Scientist: An isoleucine on one strand of this target meets all three binding loops of our starting nanobody. The target is a protein-L-isoaspartate(D-aspartate) O-methyltransferase from a bioreactor metagenome.

Target: MAELLLGAPLVKTEGLGRVLEIGTGCGYQAAVLGRIAKEVYTIERLRALHEKARDNLRPLRLTNVHLILGDGMQGYPKGAPYAAVISAAGGEKLPEQWCDQLAVGGRLVAPMAGPDGKQVLLVVDKTAVGLKQTILEAVNFVPLKSGVA

Starting nanobody: QVQLQESGGGLVQAGGSLRLSCAASGGTSSIKIMAWFRQAPGKAREFAAGIAGIGGLTDYEDSVKGRFTISRDNAKNTMYLQMNSLKPEDTAVYYCAAENGTTFFVREFDSDYAYWGKGTQVTVSS

Predicted complex (target, then binder):
């Protein structure tokens, strides 16, 4: 999923700036994002996972990764606007707050339930004239990065 | 082929409400965006509201924001337009439109939609 963020127009011209991750989990993707983004804000609603991620990330000394305990459905306005928003999980509806906090030229990537119940990957590009959506079905998921394991 | 059937139009007093429905059938799993357009007498057909099938993002023409609410029931393949605080200038034929592309804007020009209903008349009397 992080690979798709590198295709955003803002990222291609200005690099991966401020990133919001919804669902920190164990901290793995936050650490990856911290190596390529200027700032990472990652939010986790479950205290046990938040504390596990903090412990996992501590030895990496990534000063640009900000761990937040809270409800990610509202995004994180204090860090907005974001060049990229990435979610580890999605429901039936994409929160409008995530798109509102996206910078023009920025990209959001989130898994969503498709019409047949299968998971799809939703890519949203914010443009000056609106939100452009691209739907990637599971068979169309292609890892874009090489050399990153 | 996708087929669209509107219902719920009629005559209503200014300040009143109507709810339009658009039932979709035939290949509906391919529909990625749906919208309502309206055409007042002597005017071009214009976008009123749109909704994405996945993620549920919406957009509205400025003149209907706050009064109209678009929604979609994916299990029934039916889109709705709740129209409140209706005004005489809302009088128009309302068309349901759909598109099956995998890349789209929530608000598109009418030439970007492949499938259209026959329309339903809404008349708002003063």
């Amino acid at each position: 999923m992080a690979e798709l963020l590198l295709g955003a127009p803002l990222v291609k011209t200005e690099g991966l700036g401020r990133v919001l991750e919804i669902g920190t989990g164990c901290g793995y993707q936050a650490a990856v994002l911290g190596r390529i983004a200027k700032e990472v804000y990652t939010i986790e609603r479950l205290r046990a996972l938040h504390e596990k991620a903090r412990d996992n990330l501590r030895p990496l000394r990534l000063t640009n990764v900000h761990l937040i305990l809270g409800d990610g459905m509202q995004g994180y306005p204090k860090g907005a606007p974001y060049a990229a928003v990435i979610s580890a999980a999605g429901g039936e509806k994409l929160p409008e707050q995530w798109c509102d906090q996206l910078a023009v030229g920025g990209r959001l990537v989130a898994p969503m339930a498709g019409p047949d119940g299968k998971q799809v990957l939703l890519v949203v590009d914010k443009t000056a004239v609106g939100l452009k959506q691209t739907i990637l079905e599971a068979v169309n998921f292609v890892p874009l990065k090489s050399g990153v394991a | 082929q996708v087929q669209l059937q509107e219902s719920g139009g009629g005559l209503v007093q200014a300040g009143g409400s109507l709810r339009l429905s658009c039932a979709a059938s035939g290949g509906t799993s391919s529909i990625k965006i749906m919208a309502w357009f309206r055409q007042a007498p002597g005017k071009a057909r214009e976008f009123a509201a749109g909704i994405a099938g996945i993620g549920g993002l919406t957009d509205y023409e400025d003149s209907v924001k706050g009064r109209f609410t678009i929604s979609r029931d994916n299990a029934k393949n039916t889109m709705y337009l709740q129209m409140n605080s209706l005004k005489p200038e809302d009088t128009a034929v309302y068309y349901c439109a759909a598109e099956n592309g995998t890349t789209f804007f929530v608000r598109e020009f009418d030439s970007d939609y492949a499938y259209w209903g026959k329309g339903t008349q809404v008349t708002v009397s003063s």

Numbering each chain sequentially, how do they fit together?

Colleague: The structures and binding changes are all a computational model's predictions, not observations. That isoleucine is target Ile135. The binder's CDR1 touches it through Lys32. In CDR2, Ile54 lies against target Met112, Pro115, Val120 and Ile135, while Gly55 and Leu57 meet target Leu94. In CDR3, Thr102 through Phe105 run along the target strand.

Scientist: Which binds more strongly, G55S/T102N/F104L/F105L or the starting sequence?

Colleague: The starting sequence, by a wide predicted margin, so it remains the parent. Binder Gly55, Thr102 and Phe104 make backbone hydrogen bonds with target Leu94, Ile135 and Gln133, and binder Phe105 covers the turn around target Val129. The mutant has no reliable pose to show which contacts suffer.

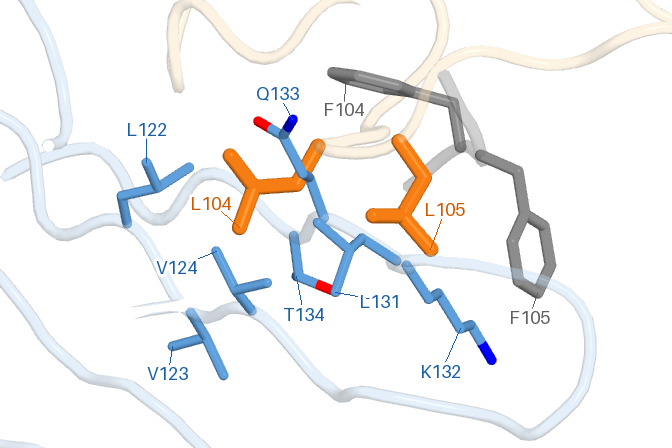
F105L/F104L overlaid on the parent's pose near target Leu131, Lys132 and Gln133, with old side chains gray, new ones orange and target residues blue. Only one of the repeated predictions is pictured each time, with dashes for its possible hydrogen bonds; the text goes by what most predictions agree on, which may be fewer bonds.

Scientist: Is D110E neutral for binding?

Colleague: No, it's predicted to be detrimental. Binder Asp110 has no stable target contact, and the mutant cannot be placed confidently, so contacts don't explain the drop.

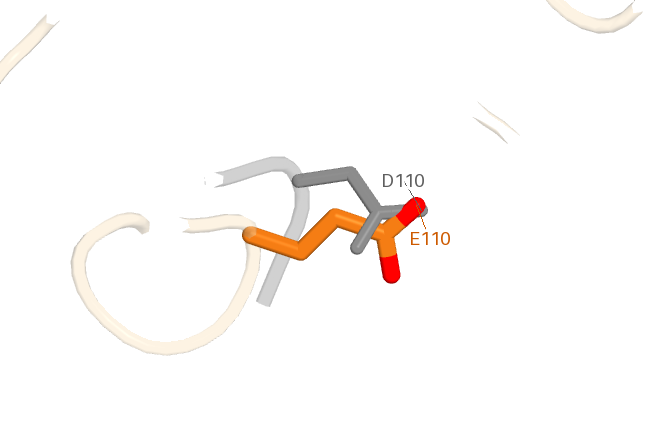
D110E, with no target residue close enough to draw.

Scientist: Should S29G/T102S/T103P/F104M be avoided?

Colleague: Yes, predicted binding drops sharply. Binder Thr103 rests on target Lys132 and hydrogen-bonds to Thr134. Proline removes its hydroxyl and could distort the strand pairing, but the mutant's pose is uncertain and the other substitutions may contribute.

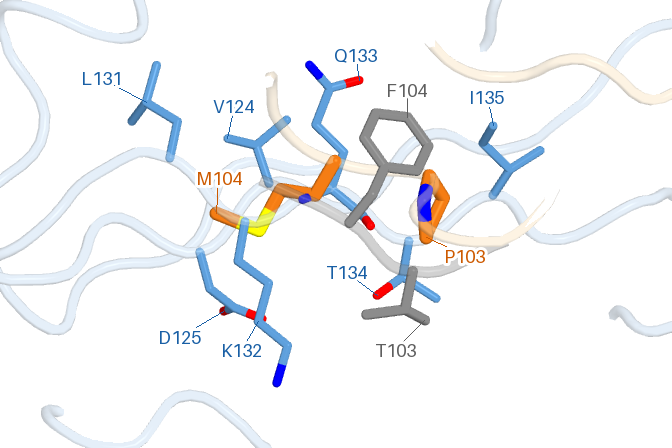
F104M/T103P overlaid on the parent's pose beside target Lys132 through Ile135.

Scientist: Is A52I/I54T/T102N predicted to be the better binder?

Colleague: No, far worse, with no dependable pose. Threonine may suit binder Ile54's hydrophobic surroundings poorly, and enlarging binder Ala52, which grazes target Gln133, may cause crowding. Neither effect is isolated.

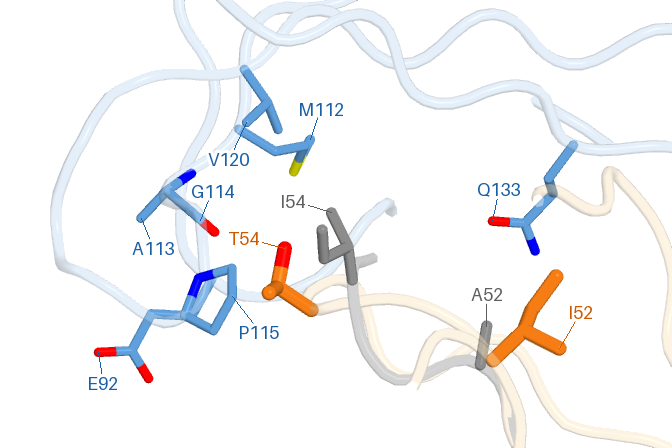
I54T/A52I overlaid on the parent's pose near target Met112, Pro115, Val120 and Gln133.

Scientist: Can T102K/F105Y/V106L/Y113F be regarded as beneficial?

Colleague: Yes, predicted binding improves, and this becomes the parent sequence. Binder Lys102 keeps the backbone bond to target Ile135 and adds a salt bridge to Glu137. Binder Leu106 packs against target Leu131 and pairs with its backbone, where valine only brushed it. Binder Ile54 also gains target Leu122. Binder Tyr105 keeps only target Lys132 from phenylalanine's contacts, and binder position 113 stays out of steady contact. The new bonds plausibly help, though no substitution can take sole credit.

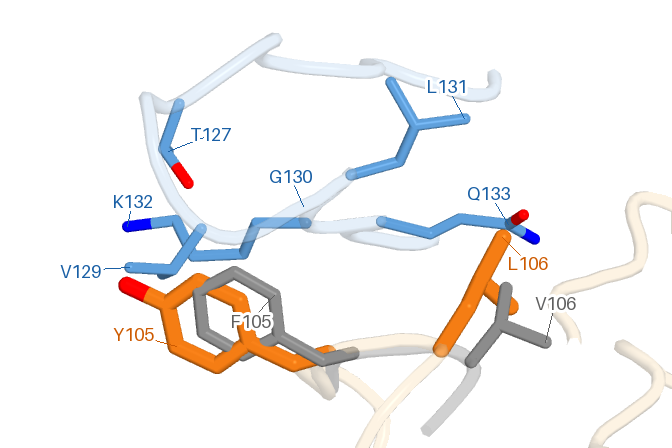
F105Y/V106L beside target Thr127, Val129, Leu131 and Lys132.

Scientist: Does K32N leave binding intact?

Colleague: Yes, and it improves predicted binding, so it joins the parent sequence. Both lysine and asparagine lie against target Ile135, so the contacts don't explain the gain. Perhaps a short, uncharged polar side chain is easier to accommodate here.

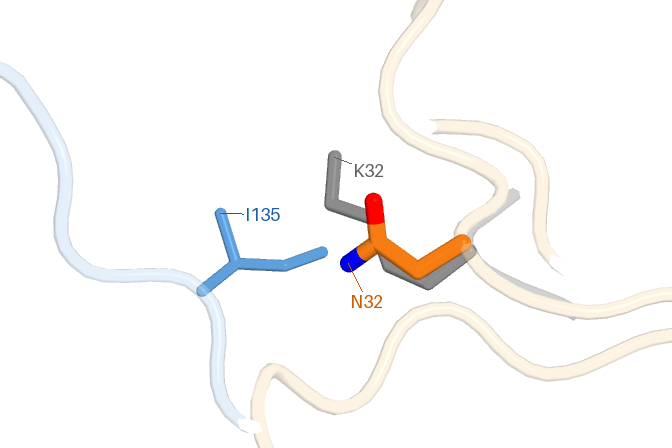
K32N beside target Ile135.

Scientist: How does N32I rank against the parent sequence?

Colleague: The parent is predicted to bind far more strongly. Isoleucine still touches target Ile135, but binder Ile54 loses a backbone hydrogen bond it now makes to target Gln133, and binder Leu57 loses target Val124. The branched side chain may displace CDR2, despite looking like a good hydrophobic match.

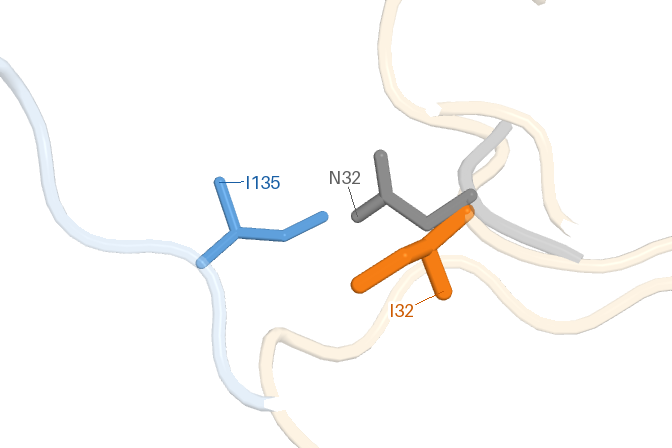
N32I beside target Ile135.

Scientist: In this parent sequence, is D110E neutral?

Colleague: Yes, predicted binding is about the same, and it isn't kept. Neither acidic residue holds a target contact. Its earlier penalty suggests that the effect depends on the surrounding sequence.

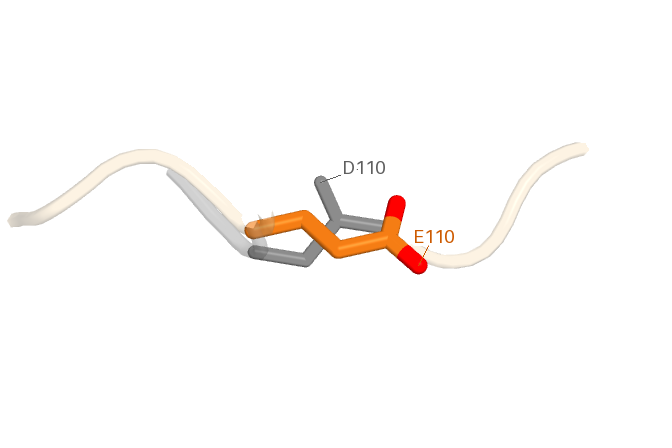
D110E, with no target residue within drawing distance.

Scientist: Should F109R/D110E/D112K be avoided?

Colleague: No, it boosts predicted binding and becomes the parent sequence. These CDR3 positions have no persistent target contact before or after. A more positive charge or an altered loop shape might matter, but the contacts give no answer.

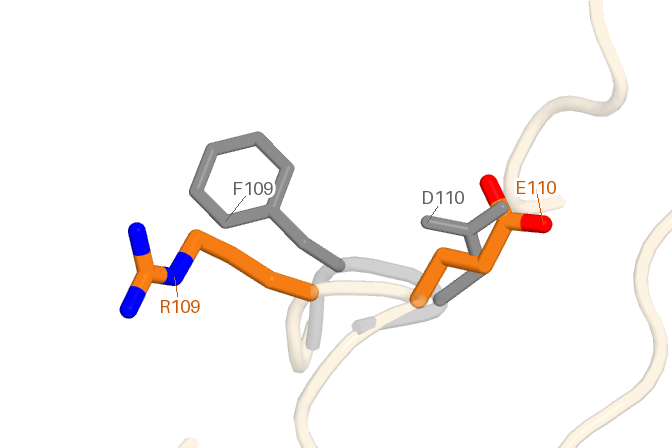
F109R/D110E, with no target residue near enough to show.

Scientist: Is I54P/G55S/T103W/Y105K predicted to bind better?

Colleague: No, much worse. Binder Pro54 keeps target Ile135 but gives up Met112, Val120, Leu122 and the bond to Gln133. Binder Trp103 loses threonine's bond to target Thr134. Binder Lys105 merely skims target Leu131, whereas the parent's tyrosine now covers target Thr127, Val129 and Lys132. Binder Leu106 also loses its backbone bond. Binder Ser55 adds a bond to target Gln133, apparently too little to compensate.

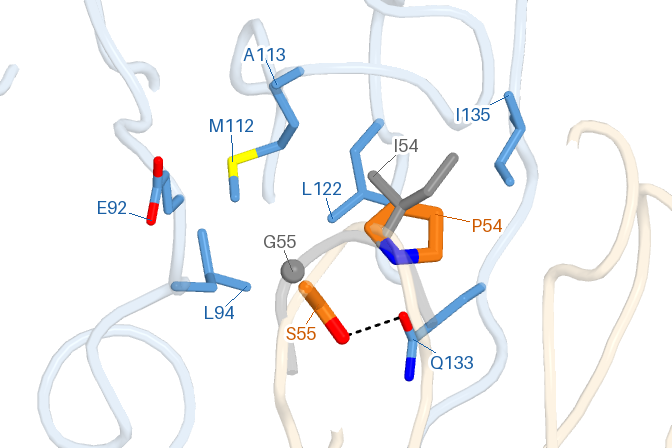
I54P/G55S among target Leu94, Met112, Leu122, Gln133 and Ile135.

Scientist: Is L106K beneficial for engaging the target?

Colleague: No, it's predicted to be highly detrimental. Lysine moves to target Val129, abandoning leucine's packing and backbone bond with Leu131. Other contacts rearrange, with some gains, but binder Asn32, Ile54 and Leu57 lose target Ile135, Leu122 and Leu94, respectively. Leucine seems to anchor this end of the strand pairing.

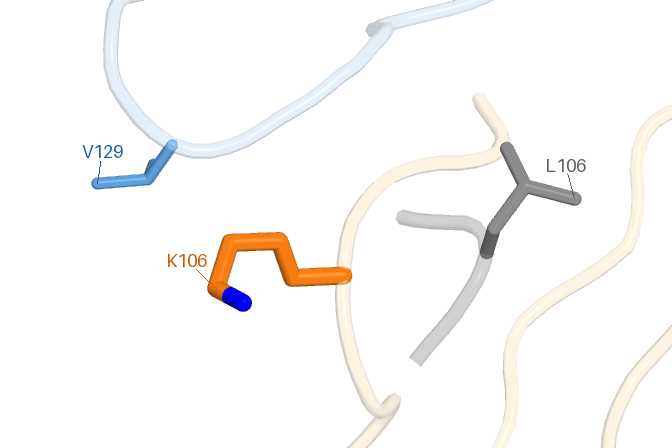
L106K near target Val129, with the parent overlaid on the mutant's pose.

Scientist: Does N32F/K102Y/L106F leave binding intact?

Colleague: No, it severely impairs modelled binding. Binder Phe32 adds target Pro115, and binder Phe106 adds target Gln133. However, binder Tyr102 replaces the salt bridge to target Glu137 with a hydrogen bond and packing, and binder Tyr105 leaves target Thr127 and Val129. Those losses may outweigh the extra aromatic contact.

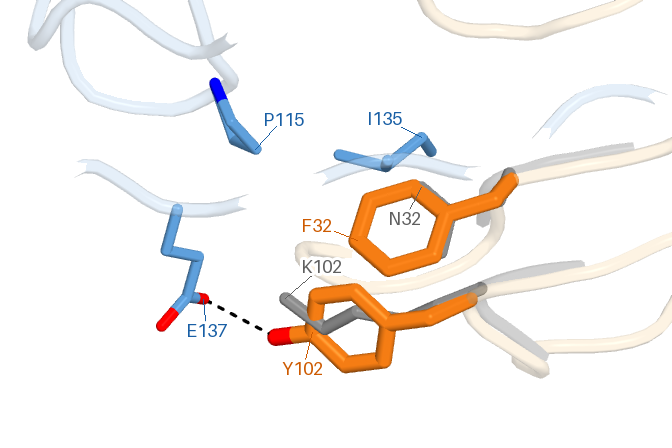
K102Y/N32F beside target Pro115, Ile135 and Glu137.

Scientist: Which is stronger, E99I/R107H/K112G or the parent sequence?

Colleague: The parent, by a large predicted margin. None of these binder positions steadily touches the target in either version, so the contacts leave this unexplained. They might support the shape of CDR3.

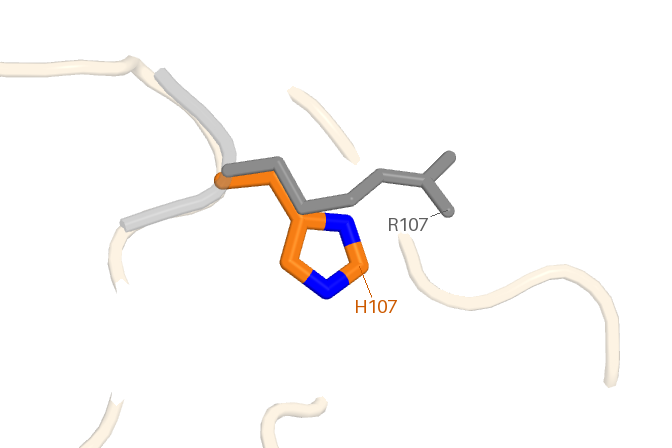
R107H, with no target residue close enough to appear.

Scientist: Is S30A/K102E/F104I a neutral change?

Colleague: No, it's predicted to be very damaging. Binder Glu102 keeps its backbone bond but puts a negative charge beside target Glu137, so repulsion probably replaces attraction. Binder Ile104 preserves the contacts with target Gln133, while binder Ala30 loses a faint touch on target Pro115. Binder Tyr105 again leaves target Thr127 and Val129, so charge may be only part of it.

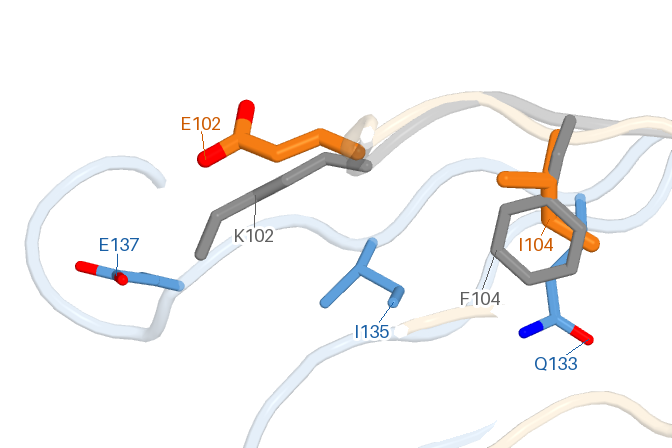
F104I/K102E beside target Gln133, Ile135 and Glu137.

Scientist: Should we avoid G55D/F104E/L106W?

Colleague: Yes, computed binding falls steeply. In the parent, these positions pair with the backbone of target Leu94, Gln133 and Leu131. Added charge or bulk could disrupt that, but there is no trustworthy pose to check.

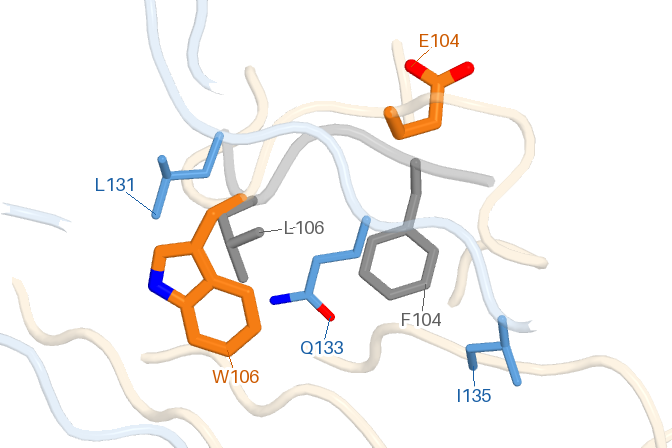
F104E/L106W near target Leu131, Gln133 and Ile135.

Scientist: Is I54V/G55A/Y105R/L106R expected to be the better binder?

Colleague: No, it's expected to be far worse, and its placement is unresolved. Valine may underfill binder Ile54's hydrophobic patch, while the arginines replace side chains lying against target Val129 and Leu131 and bring positive charge toward Lys132.

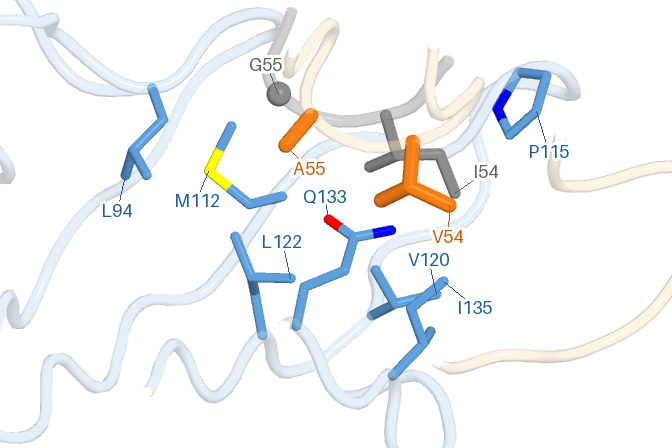
I54V/G55A near target Leu94, Met112, Val120, Leu122 and Ile135.

Scientist: Can T103R/F104L/Y105R be counted as beneficial?

Colleague: No, the predicted loss is large. Binder Arg103 touches target Thr134 without threonine's hydrogen bond. Binder Leu104 keeps the backbone bond to target Gln133 but loses the packing. Binder Arg105 gives up target Thr127 and Val129 and sits against Lys132, where the like charges probably repel.

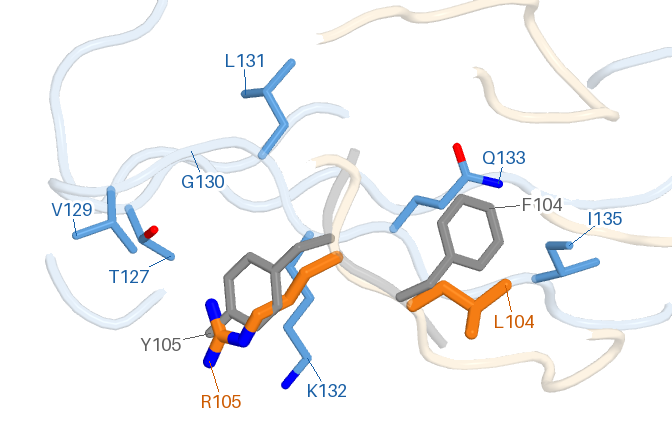
Y105R/F104L beside target Thr127, Val129, Lys132 and Gln133.

Scientist: Does G55S/L57F/Y105T/L106R preserve binding?

Colleague: No, predicted binding is greatly weakened. Binder Leu57 fits against target Leu94, Cys99 and Val124, where phenylalanine may be too bulky. Binder Arg106 may share lysine's difficulty at that position. Without a credible pose, both ideas remain guesses.

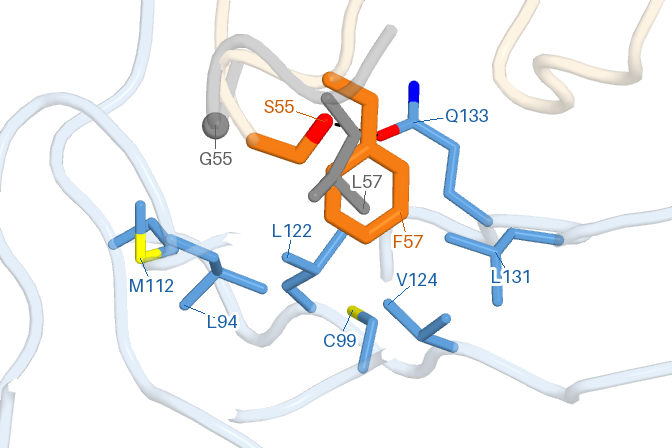
L57F/G55S near target Leu94, Cys99, Val124 and Gln133.

Scientist: Which design comes out best overall?

Colleague: The one carrying K32N/T102K/F105Y/V106L/F109R/D110E/D112K/Y113F. It is predicted to bind far better than the start, with a confidently modelled interface.

Final nanobody: QVQLQESGGGLVQAGGSLRLSCAASGGTSSINIMAWFRQAPGKAREFAAGIAGIGGLTDYEDSVKGRFTISRDNAKNTMYLQMNSLKPEDTAVYYCAAENGKTFYLRERESKFAYWGKGTQVTVSS

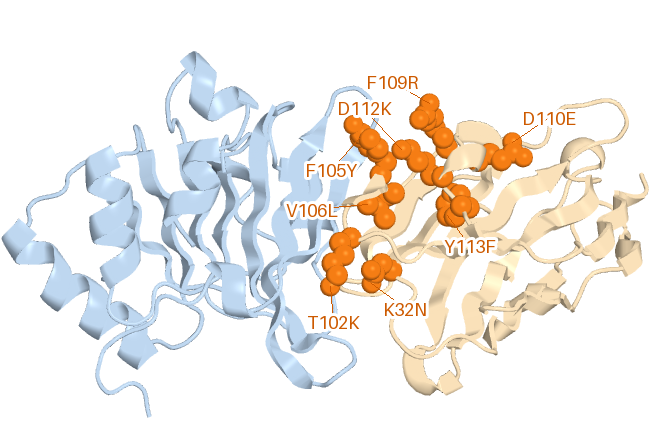
The final complex, with the target pale blue, the binder pale orange and side chains that differ from the start as orange spheres.

Scientist: So what does this target want from a binder?

Colleague: The predictions favor a CDR3 that pairs with the target's strand, with binder positions 102, 104 and 106 bonding to the backbone of target Ile135, Gln133 and Leu131. The favored binder side chains are Lys102 opposite target Glu137, Thr103 bonding to target Thr134, Phe104 over target Gln133, an aromatic residue at 105 by the target's turn, and Leu106 against target Leu131.

In CDR2, they favor Ile54 filling the hydrophobic patch around target Met112 and Ile135, with Gly55 and Leu57 against target Leu94. At binder position 32, small, polar asparagine is preferred to lysine or isoleucine. Among these contact positions, only 32 and 106 are changed singly, so the other preferences are less certain.

The predictions argue against negative charge near target Glu137, positive charge at binder 105 or 106, and bulk added at the cost of existing bonds. They also call for care with CDR3 residues outside the interface, where substitutions can move predicted binding either way.